Biochemist: Our starting design is a nanobody against a bacterial DUF4440 domain-containing protein.

The target: MEISRKDRETLERLEQELWDSDIDKERLQELLADDFFEFGRSGRVWYRENTLATTRQKKDTLSPLPELHIRLLDENIAQVTYDSAFSYDGIVEHTHRNSIWSRTTNGWELRFHQGTPFSLPPENQE

The nanobody: QVQLQESGGGLVQAGGSLRLSCAASAATVRNYDMGWYRQAPGKERAAAAAAIGGDRTYAADSVKGRFTISRDNAKNTVYLQMNSLKPEDTAVYYCAASGPLGLDGRYWGQGTQVTVSS

The predicted pose of the binder on its target:
Amino acid sequence: MEISRKDRETLERLEQELWDSDIDKERLQELLADDFFEFGRSGRVWYRENTLATTRQKKDTLSPLPELHIRLLDENIAQVTYDSAFSYDGIVEHTHRNSIWSRTTNGWELRFHQGTPFSLPPENQE
Amino acid sequence: QVQLQESGGGLVQAGGSLRLSCAASAATVRNYDMGWYRQAPGKERAAAAAAIGGDRTYAADSVKGRFTISRDNAKNTVYLQMNSLKPEDTAVYYCAASGPLGLDGRYWGQGTQVTVSS
Repeated sequence: MEISRKDRETLERLEQELWDSDIDKERLQELLADDFFEFGRSGRVWYRENTLATTRQKKDTLSPLPELHIRLLDENIAQVTYDSAFSYDGIVEHTHRNSIWSRTTNGWELRFHQGTPFSLPPENQE
Repeated sequence: QVQLQESGGGLVQAGGSLRLSCAASAATVRNYDMGWYRQAPGKERAAAAAAIGGDRTYAADSVKGRFTISRDNAKNTVYLQMNSLKPEDTAVYYCAASGPLGLDGRYWGQGTQVTVSS
């Protein structure tokens, strides 16, 4: 099943919005499904309430997000994958990322996010 | 911005103990995974020694049984109790915090030196 250009562009914008340090809590509530949860880079499971409770702060990023790979798993289910390279206090951290979005009558909602940390090999750090 | 300040490092003889403290500001430690990382002399990266998130703790195999991480939410502080210290525990110890999506990077303290002499 091939994703439409409109849906691809929508999901690219929505994924970028998750990393916007200026996103307000009401907007984040609209994006997160009621049963949202995530596997954090530490291996901790974060539930919707945890994600909503954390105060957003400016961070060094390599914004915009890198090229996102987006595919439909079903008519109303999309998977977004990418590698992030975010800088935290001068240290760049690399993460394989996976987001599952579901389409609802009110638009796309995030069901699941996962970050898996990784290290670049020394020869490939350029 | 989350700010972390370590204290309690120093010089100690092998077999001794130290307690490291990490005070947080601009963040509530209860809402973050908190960890202690250490970078031994000559290593490129700090390695995880212990972590606490929610009700769970972790300790690396090399320090298991000797190091205990704990959290005092009222003081917004995380501790690392280090017992039976060995010369190979010599390192700069860093407190770090990691949050959920949008904040799941790692925020580091400045580090505190622990030196274990034989």

How does it sit?

Structural biologist: Mostly through CDR3. Numbering straight along each chain, with no antibody scheme, its Pro100 lies against target Trp46, Thr51 and Thr54, and its Leu101 against target Leu18, Trp19 and His113. Binder Asp104 and Arg106 form salt bridges with target Arg97 and Glu93, while Asp33 in CDR1 pairs with target Arg44. All the structures and binding changes we discuss are computed, not measured.

Biochemist: The first step swaps binder glycine 102 to leucine. The glycine only grazes target Leu18, Trp19 and Arg56. How well does the nanobody bind afterward?

Structural biologist: Far better, by prediction, so this becomes the baseline. The pose shifts, and Leu102 nestles against target Phe36, Leu110 and His113, its backbone hydrogen-bonding to Glu38. It probably fills a hydrophobic pocket that glycine cannot.

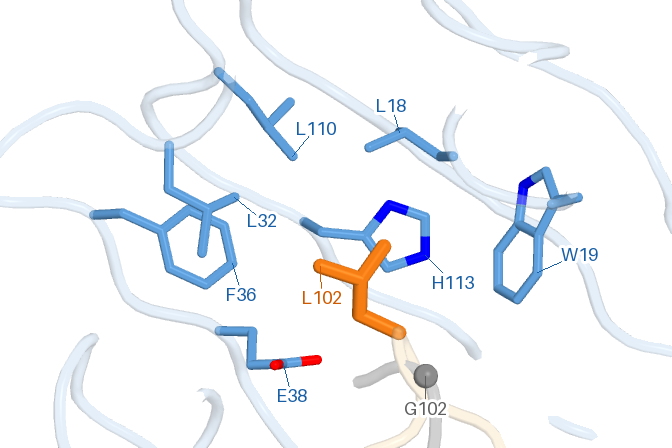
Glycine 102 to leucine near target Phe36, Leu110 and His113, with the old binder overlaid on the new pose, the old residue gray, the new orange and the target blue. The close-ups each come from a single predicted structure, whose polar contacts are dashed; the discussion ignores those that don't recur across predictions.

Biochemist: Would asparagine 31 to glutamate, with glycine 53 to aspartate, strengthen the binder's grip? Both old residues brush target Arg44, and the asparagine also skims Trp46, Ala53 and Thr54.

Structural biologist: No, the predicted grip is much weaker. Binder Asp53 meets target Ser42, but neither acid makes a salt bridge, and binder Tyr32 loses its hydrogen bond to the target's Thr55 backbone. Unpaired charge may be costly here, though I can't separate the swaps.

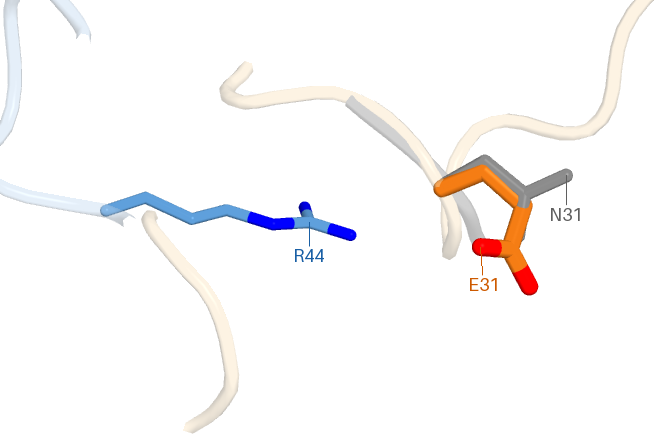
Asparagine 31 to glutamate beside target Arg44, with the old binder overlaid on the new pose.

Biochemist: With that same lightly engaged CDR1 residue changed alone, asparagine 31 to isoleucine, is binding tightened or loosened?

Structural biologist: Seemingly neither, in the model, so the baseline stands. Binder Ile31 hydrogen-bonds to target Arg44 through its backbone, and the side chain apparently adds little.

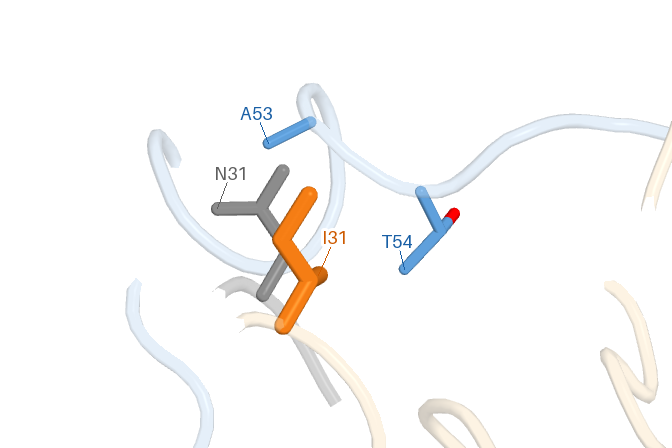
Asparagine 31 to isoleucine near target Ala53 and Thr54.

Biochemist: Binder Leu102 rests on target Phe36, Leu110 and His113. How is binding after leucine 102 to serine?

Structural biologist: It's predicted to be far poorer. No reliable pose emerges, so I can't describe new contacts, but a small polar side chain would presumably leave that greasy pocket unfilled.

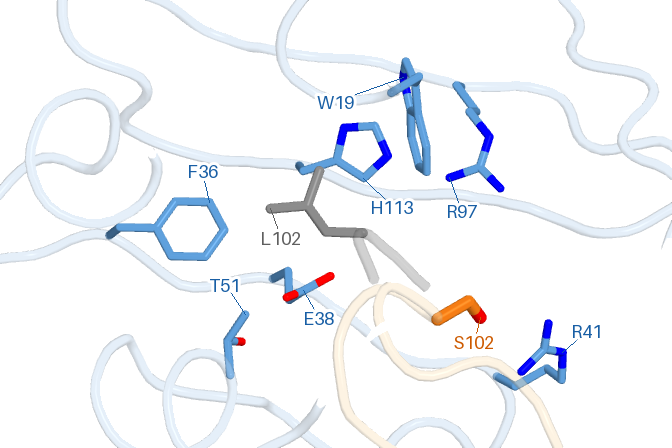
Leucine 102 to serine, overlaid on the earlier pose, near target Phe36, Glu38 and His113.

Biochemist: Next come binder tyrosine 32 to asparagine and leucine 103 to phenylalanine. The tyrosine lies on target Thr54 and hydrogen-bonds to Thr55; the leucine touches target Thr51, Thr54 and Arg56. Would these strengthen the hold?

Structural biologist: No, the computed hold weakens sharply. Binder Asn32 gives up the tyrosine's contacts and hardly reaches the target. Phe103 trades target Thr54 for Leu28, and binder Tyr107 loses a hydrogen bond to the target's Gln57 backbone. Either the missing tyrosine or the bulkier phenylalanine could be responsible.

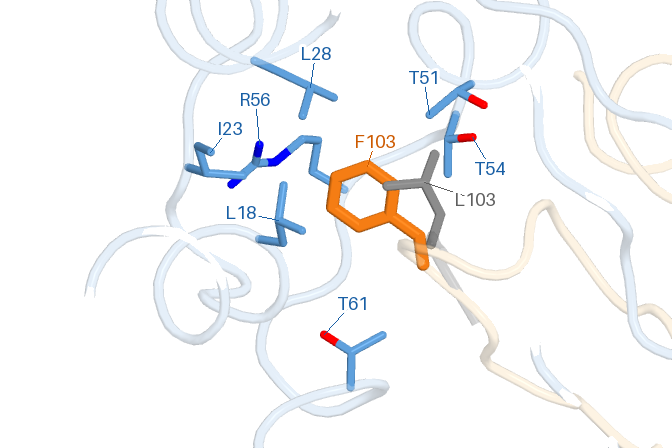
Leucine 103 to phenylalanine among target Leu28, Thr51, Thr54 and Arg56.

Biochemist: In CDR2, Ile52 leans on target Ser42. Does isoleucine 52 to glutamine tighten or loosen things?

Structural biologist: It loosens them greatly, by the look of the prediction. Glutamine still touches Ser42, but binder Tyr32 loses its bond to the target's Thr55 backbone, and binder Pro100 leaves target Thr51. Perhaps isoleucine helps position the loops; the local contact doesn't explain it.

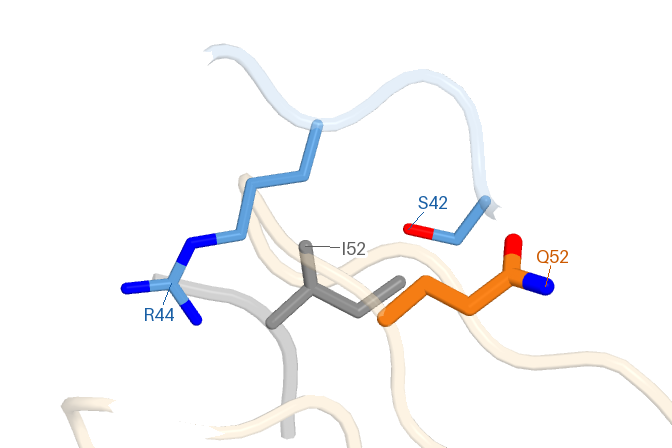
Isoleucine 52 to glutamine beside target Ser42 and Arg44.

Biochemist: In CDR3, Ser98 just reaches target Trp46, and Gly105 skims target Arg41 and Gln57. How does the binder fare after serine 98 to aspartate and glycine 105 to leucine?

Structural biologist: It's expected to bind much less well. The aspartate forms a salt bridge with target Arg41 and the leucine meets Lys59, yet binder Tyr32 and Tyr107 both lose bonds to the target's Thr55 backbone. The new contacts may come at the price of distorting the loop, through either swap.

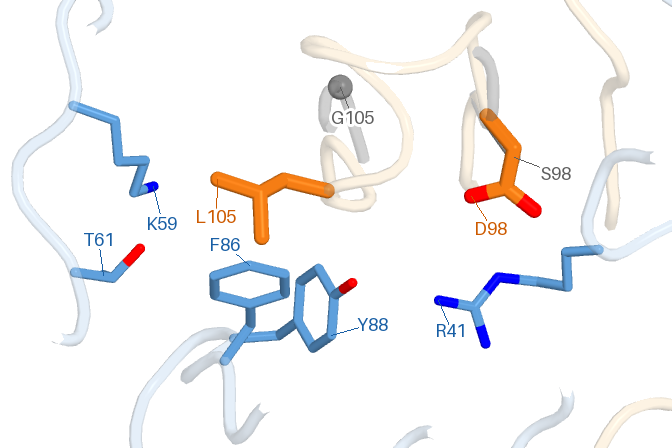
Serine 98 to aspartate and glycine 105 to leucine near target Arg41 and Lys59, with the old binder overlaid on the new pose.

Biochemist: Would binder glycine 53 to threonine plus glycine 99 to alanine improve the grip? The former glycine grazes target Arg44, the latter Arg41 and Trp46.

Structural biologist: No, modelled binding falls a long way. The threonine hydrogen-bonds to target Ser42, the alanine only brushes Trp46, and binder Pro100 loses target Thr51. One or both glycines may allow a loop shape that larger residues disturb.

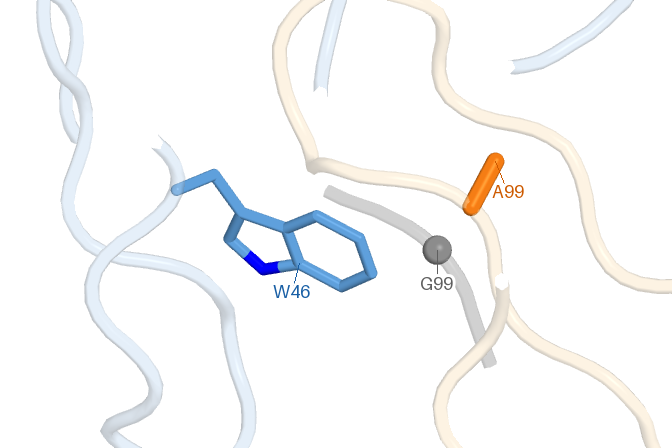
Glycine 99 to alanine beside target Trp46.

Biochemist: Back to the binder's leucine against target Phe36, Leu110 and His113. With leucine 102 to tryptophan, is binding tighter or looser?

Structural biologist: Far looser, the prediction says, and without a trustworthy pose. Tryptophan is probably too big. Taken with glycine and serine, that suggests a pocket selective for both size and hydrophobicity.

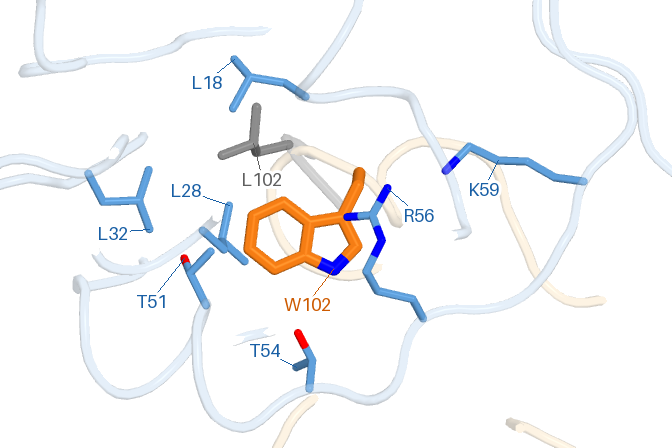
Leucine 102 to tryptophan, with target Leu18, Leu28, Leu32 and Thr51.

Biochemist: Binder Leu103 lies along target Thr51, Thr54 and Arg56. How well does the design bind after leucine 103 to glycine?

Structural biologist: Less well, as computed. Glycine keeps only a glancing contact with target Thr54, and binder Leu101 loses its backbone bond to target Arg97. The side chain likely supplies packing and steadies its neighbors.

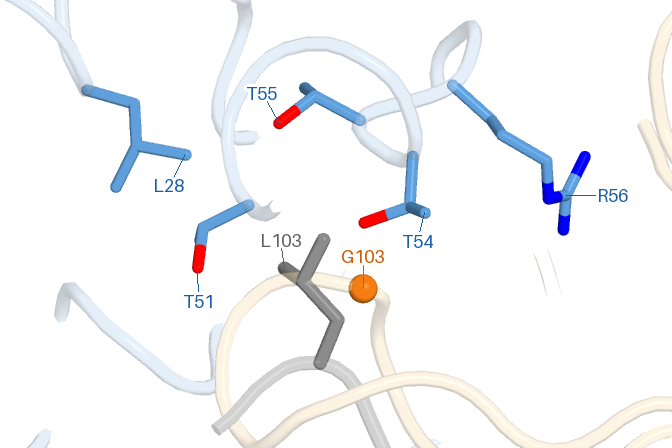
Leucine 103 to glycine near target Thr51, Thr54 and Arg56.

Biochemist: Would asparagine 31 to valine strengthen the binder's hold? That asparagine sits at the fringe of target Arg44, Trp46, Ala53 and Thr54.

Structural biologist: No, predicted binding stays roughly where it was, and we keep asparagine. Valine settles against target Ala53 and Thr54, while binder Leu102 loses target Leu110. Small gains and losses may cancel.

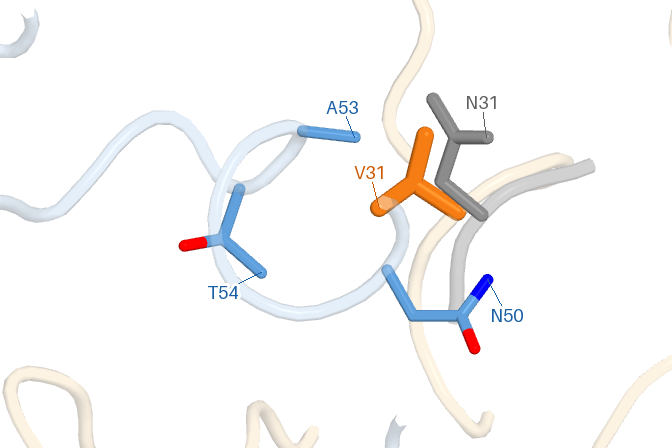
Asparagine 31 to valine near target Asn50, Ala53 and Thr54.

Biochemist: Now take binder leucine 101 to alanine with leucine 102 to isoleucine. In the baseline, the first touches target Gly40, Arg41 and Gly115, and the second Phe36, Leu110 and His113. Tightened or loosened?

Structural biologist: Neither, going by the model, so they aren't carried forward. Alanine loses that packing but has backbone bonds to target Glu38 and Arg97. Isoleucine keeps the pocket contacts and also reaches target Leu32, Glu38 and Thr51. A similarly sized aliphatic side chain seems acceptable there.

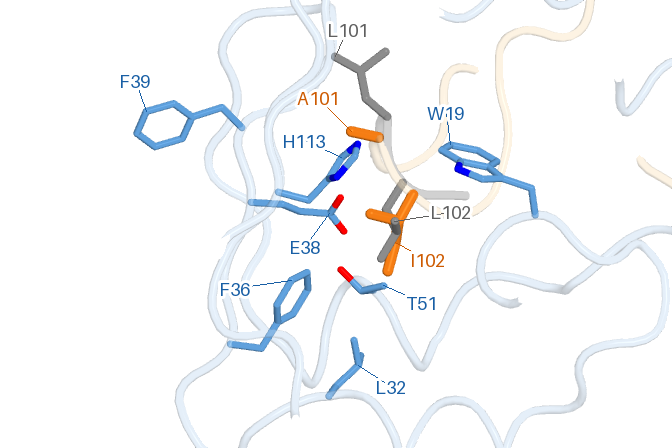
Leucine 101 to alanine and leucine 102 to isoleucine among target Leu32, Phe36, Glu38 and His113.

Biochemist: How does the nanobody bind after serine 98 to arginine and leucine 103 to methionine? The serine scarcely meets target Trp46, while the leucine covers Thr51, Thr54 and Arg56.

Structural biologist: Better, by prediction, and both swaps join the baseline. Binder Arg98 forms a salt bridge with target Glu93 and lies against target Arg41 despite their like charges. Met103 keeps the leucine's partners and adds target Leu28 and Thr55. The charge pair, methionine's flexible reach, or both could account for the gain.

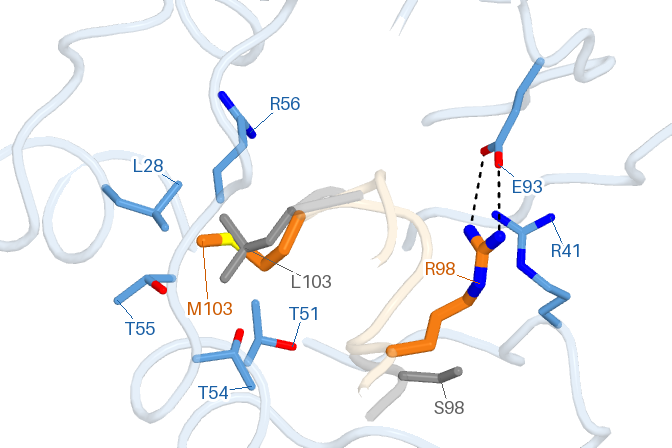
Serine 98 to arginine and leucine 103 to methionine, with target Leu28, Arg41, Thr55 and Glu93.

Biochemist: Would binder glycine 53 to histidine, with arginine 98 back to serine, strengthen that baseline? The glycine grazes target Arg44; the arginine engages Arg41 and Glu93.

Structural biologist: No, the expected grip weakens. Histidine touches target Ser42, but binder Ile52 loses that contact, and serine cannot replace the salt bridge. This fits a useful role for arginine, although the histidine clouds the comparison.

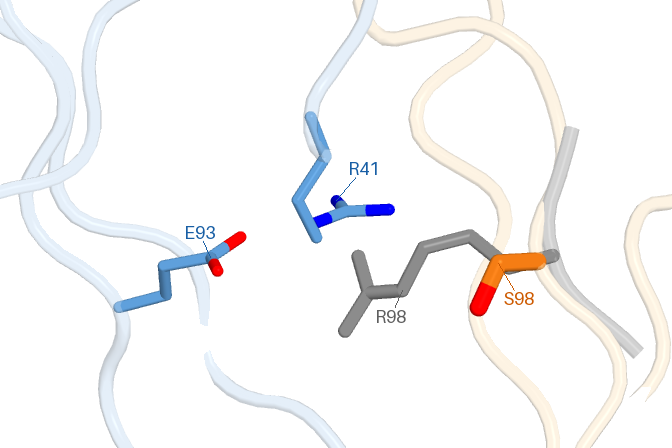
Arginine 98 to serine near target Arg41 and Glu93.

Biochemist: Binder Asp33 hydrogen-bonds to target Ser42, pairs with Arg44 and rests on Trp46. Does aspartate 33 to leucine tighten or loosen binding?

Structural biologist: It loosens it severely in the model. Leucine makes only faint contact with those residues. It's similar in size, so losing the carboxylate's charge and hydrogen bonding is the likely cause.

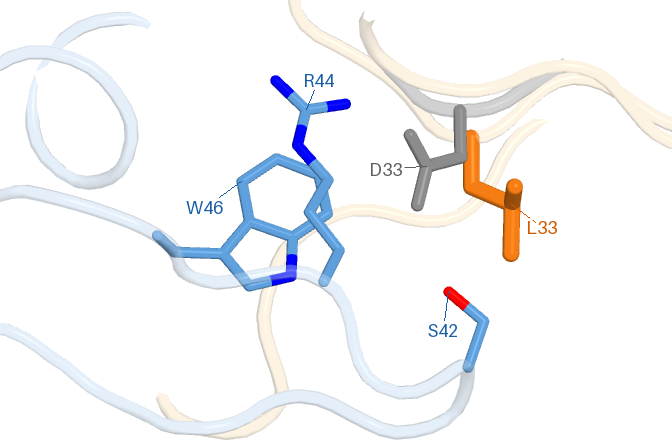
Aspartate 33 to leucine beside target Ser42, Arg44 and Trp46.

Biochemist: And how is binding after binder leucine 101 to alanine alone? Its side chain meets target Gly40, Arg41 and Gly115, and its backbone bonds to Glu38 and Arg97.

Structural biologist: Predicted to be about the same, so leucine stays. Alanine preserves the backbone bonds while shedding the packing, which suggests the main chain matters most here.

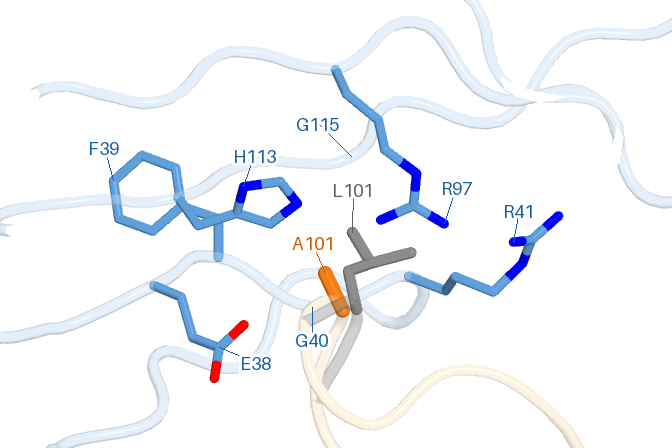
Leucine 101 to alanine near target Glu38, Gly40, Arg41, Arg97 and Gly115.

Biochemist: Which design comes out best overall?

Structural biologist: The one carrying glycine 102 to leucine, serine 98 to arginine and leucine 103 to methionine. It's predicted to bind far better than the start, with a confidently modelled interface.

Its sequence: QVQLQESGGGLVQAGGSLRLSCAASAATVRNYDMGWYRQAPGKERAAAAAAIGGDRTYAADSVKGRFTISRDNAKNTVYLQMNSLKPEDTAVYYCAARGPLLMDGRYWGQGTQVTVSS

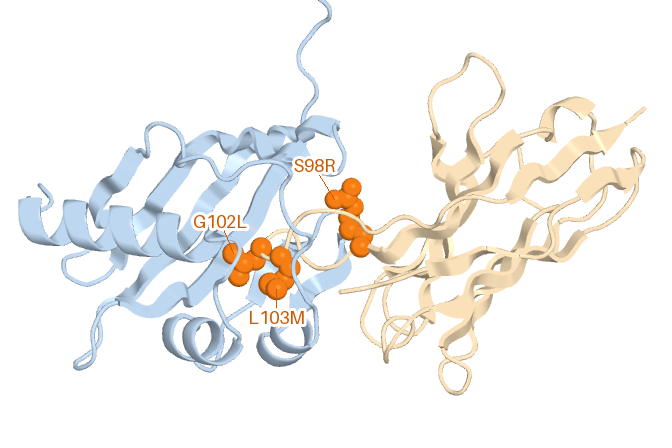
The whole final complex, target pale blue and binder pale orange, with the changed side chains Arg98, Leu102 and Met103 as orange spheres.

Biochemist: So what does this target want from a binder?

Structural biologist: Above all, the predictions favor a medium aliphatic side chain at binder position 102, leucine or perhaps isoleucine, against target Phe36, Leu110 and His113. They also favor aspartate at 33, facing target Ser42 and Arg44, and isoleucine over glutamine at 52. Arginine at 98, reaching target Glu93, and flexible, hydrophobic methionine at 103 are supported as a pair. Binder Tyr32 and Tyr107 hold the target's backbone around Thr55 and look worth keeping. Binder position 101 tolerates alanine, and 31 accepts valine or isoleucine.

They argue against tiny, polar or very bulky residues at binder position 102, glycine at 103 and leucine at 33. Replacing binder Gly53 also looks risky, though it only ever changes alongside another swap. And a new contact, even a salt bridge, is no assurance of better predicted binding when existing contacts are lost elsewhere.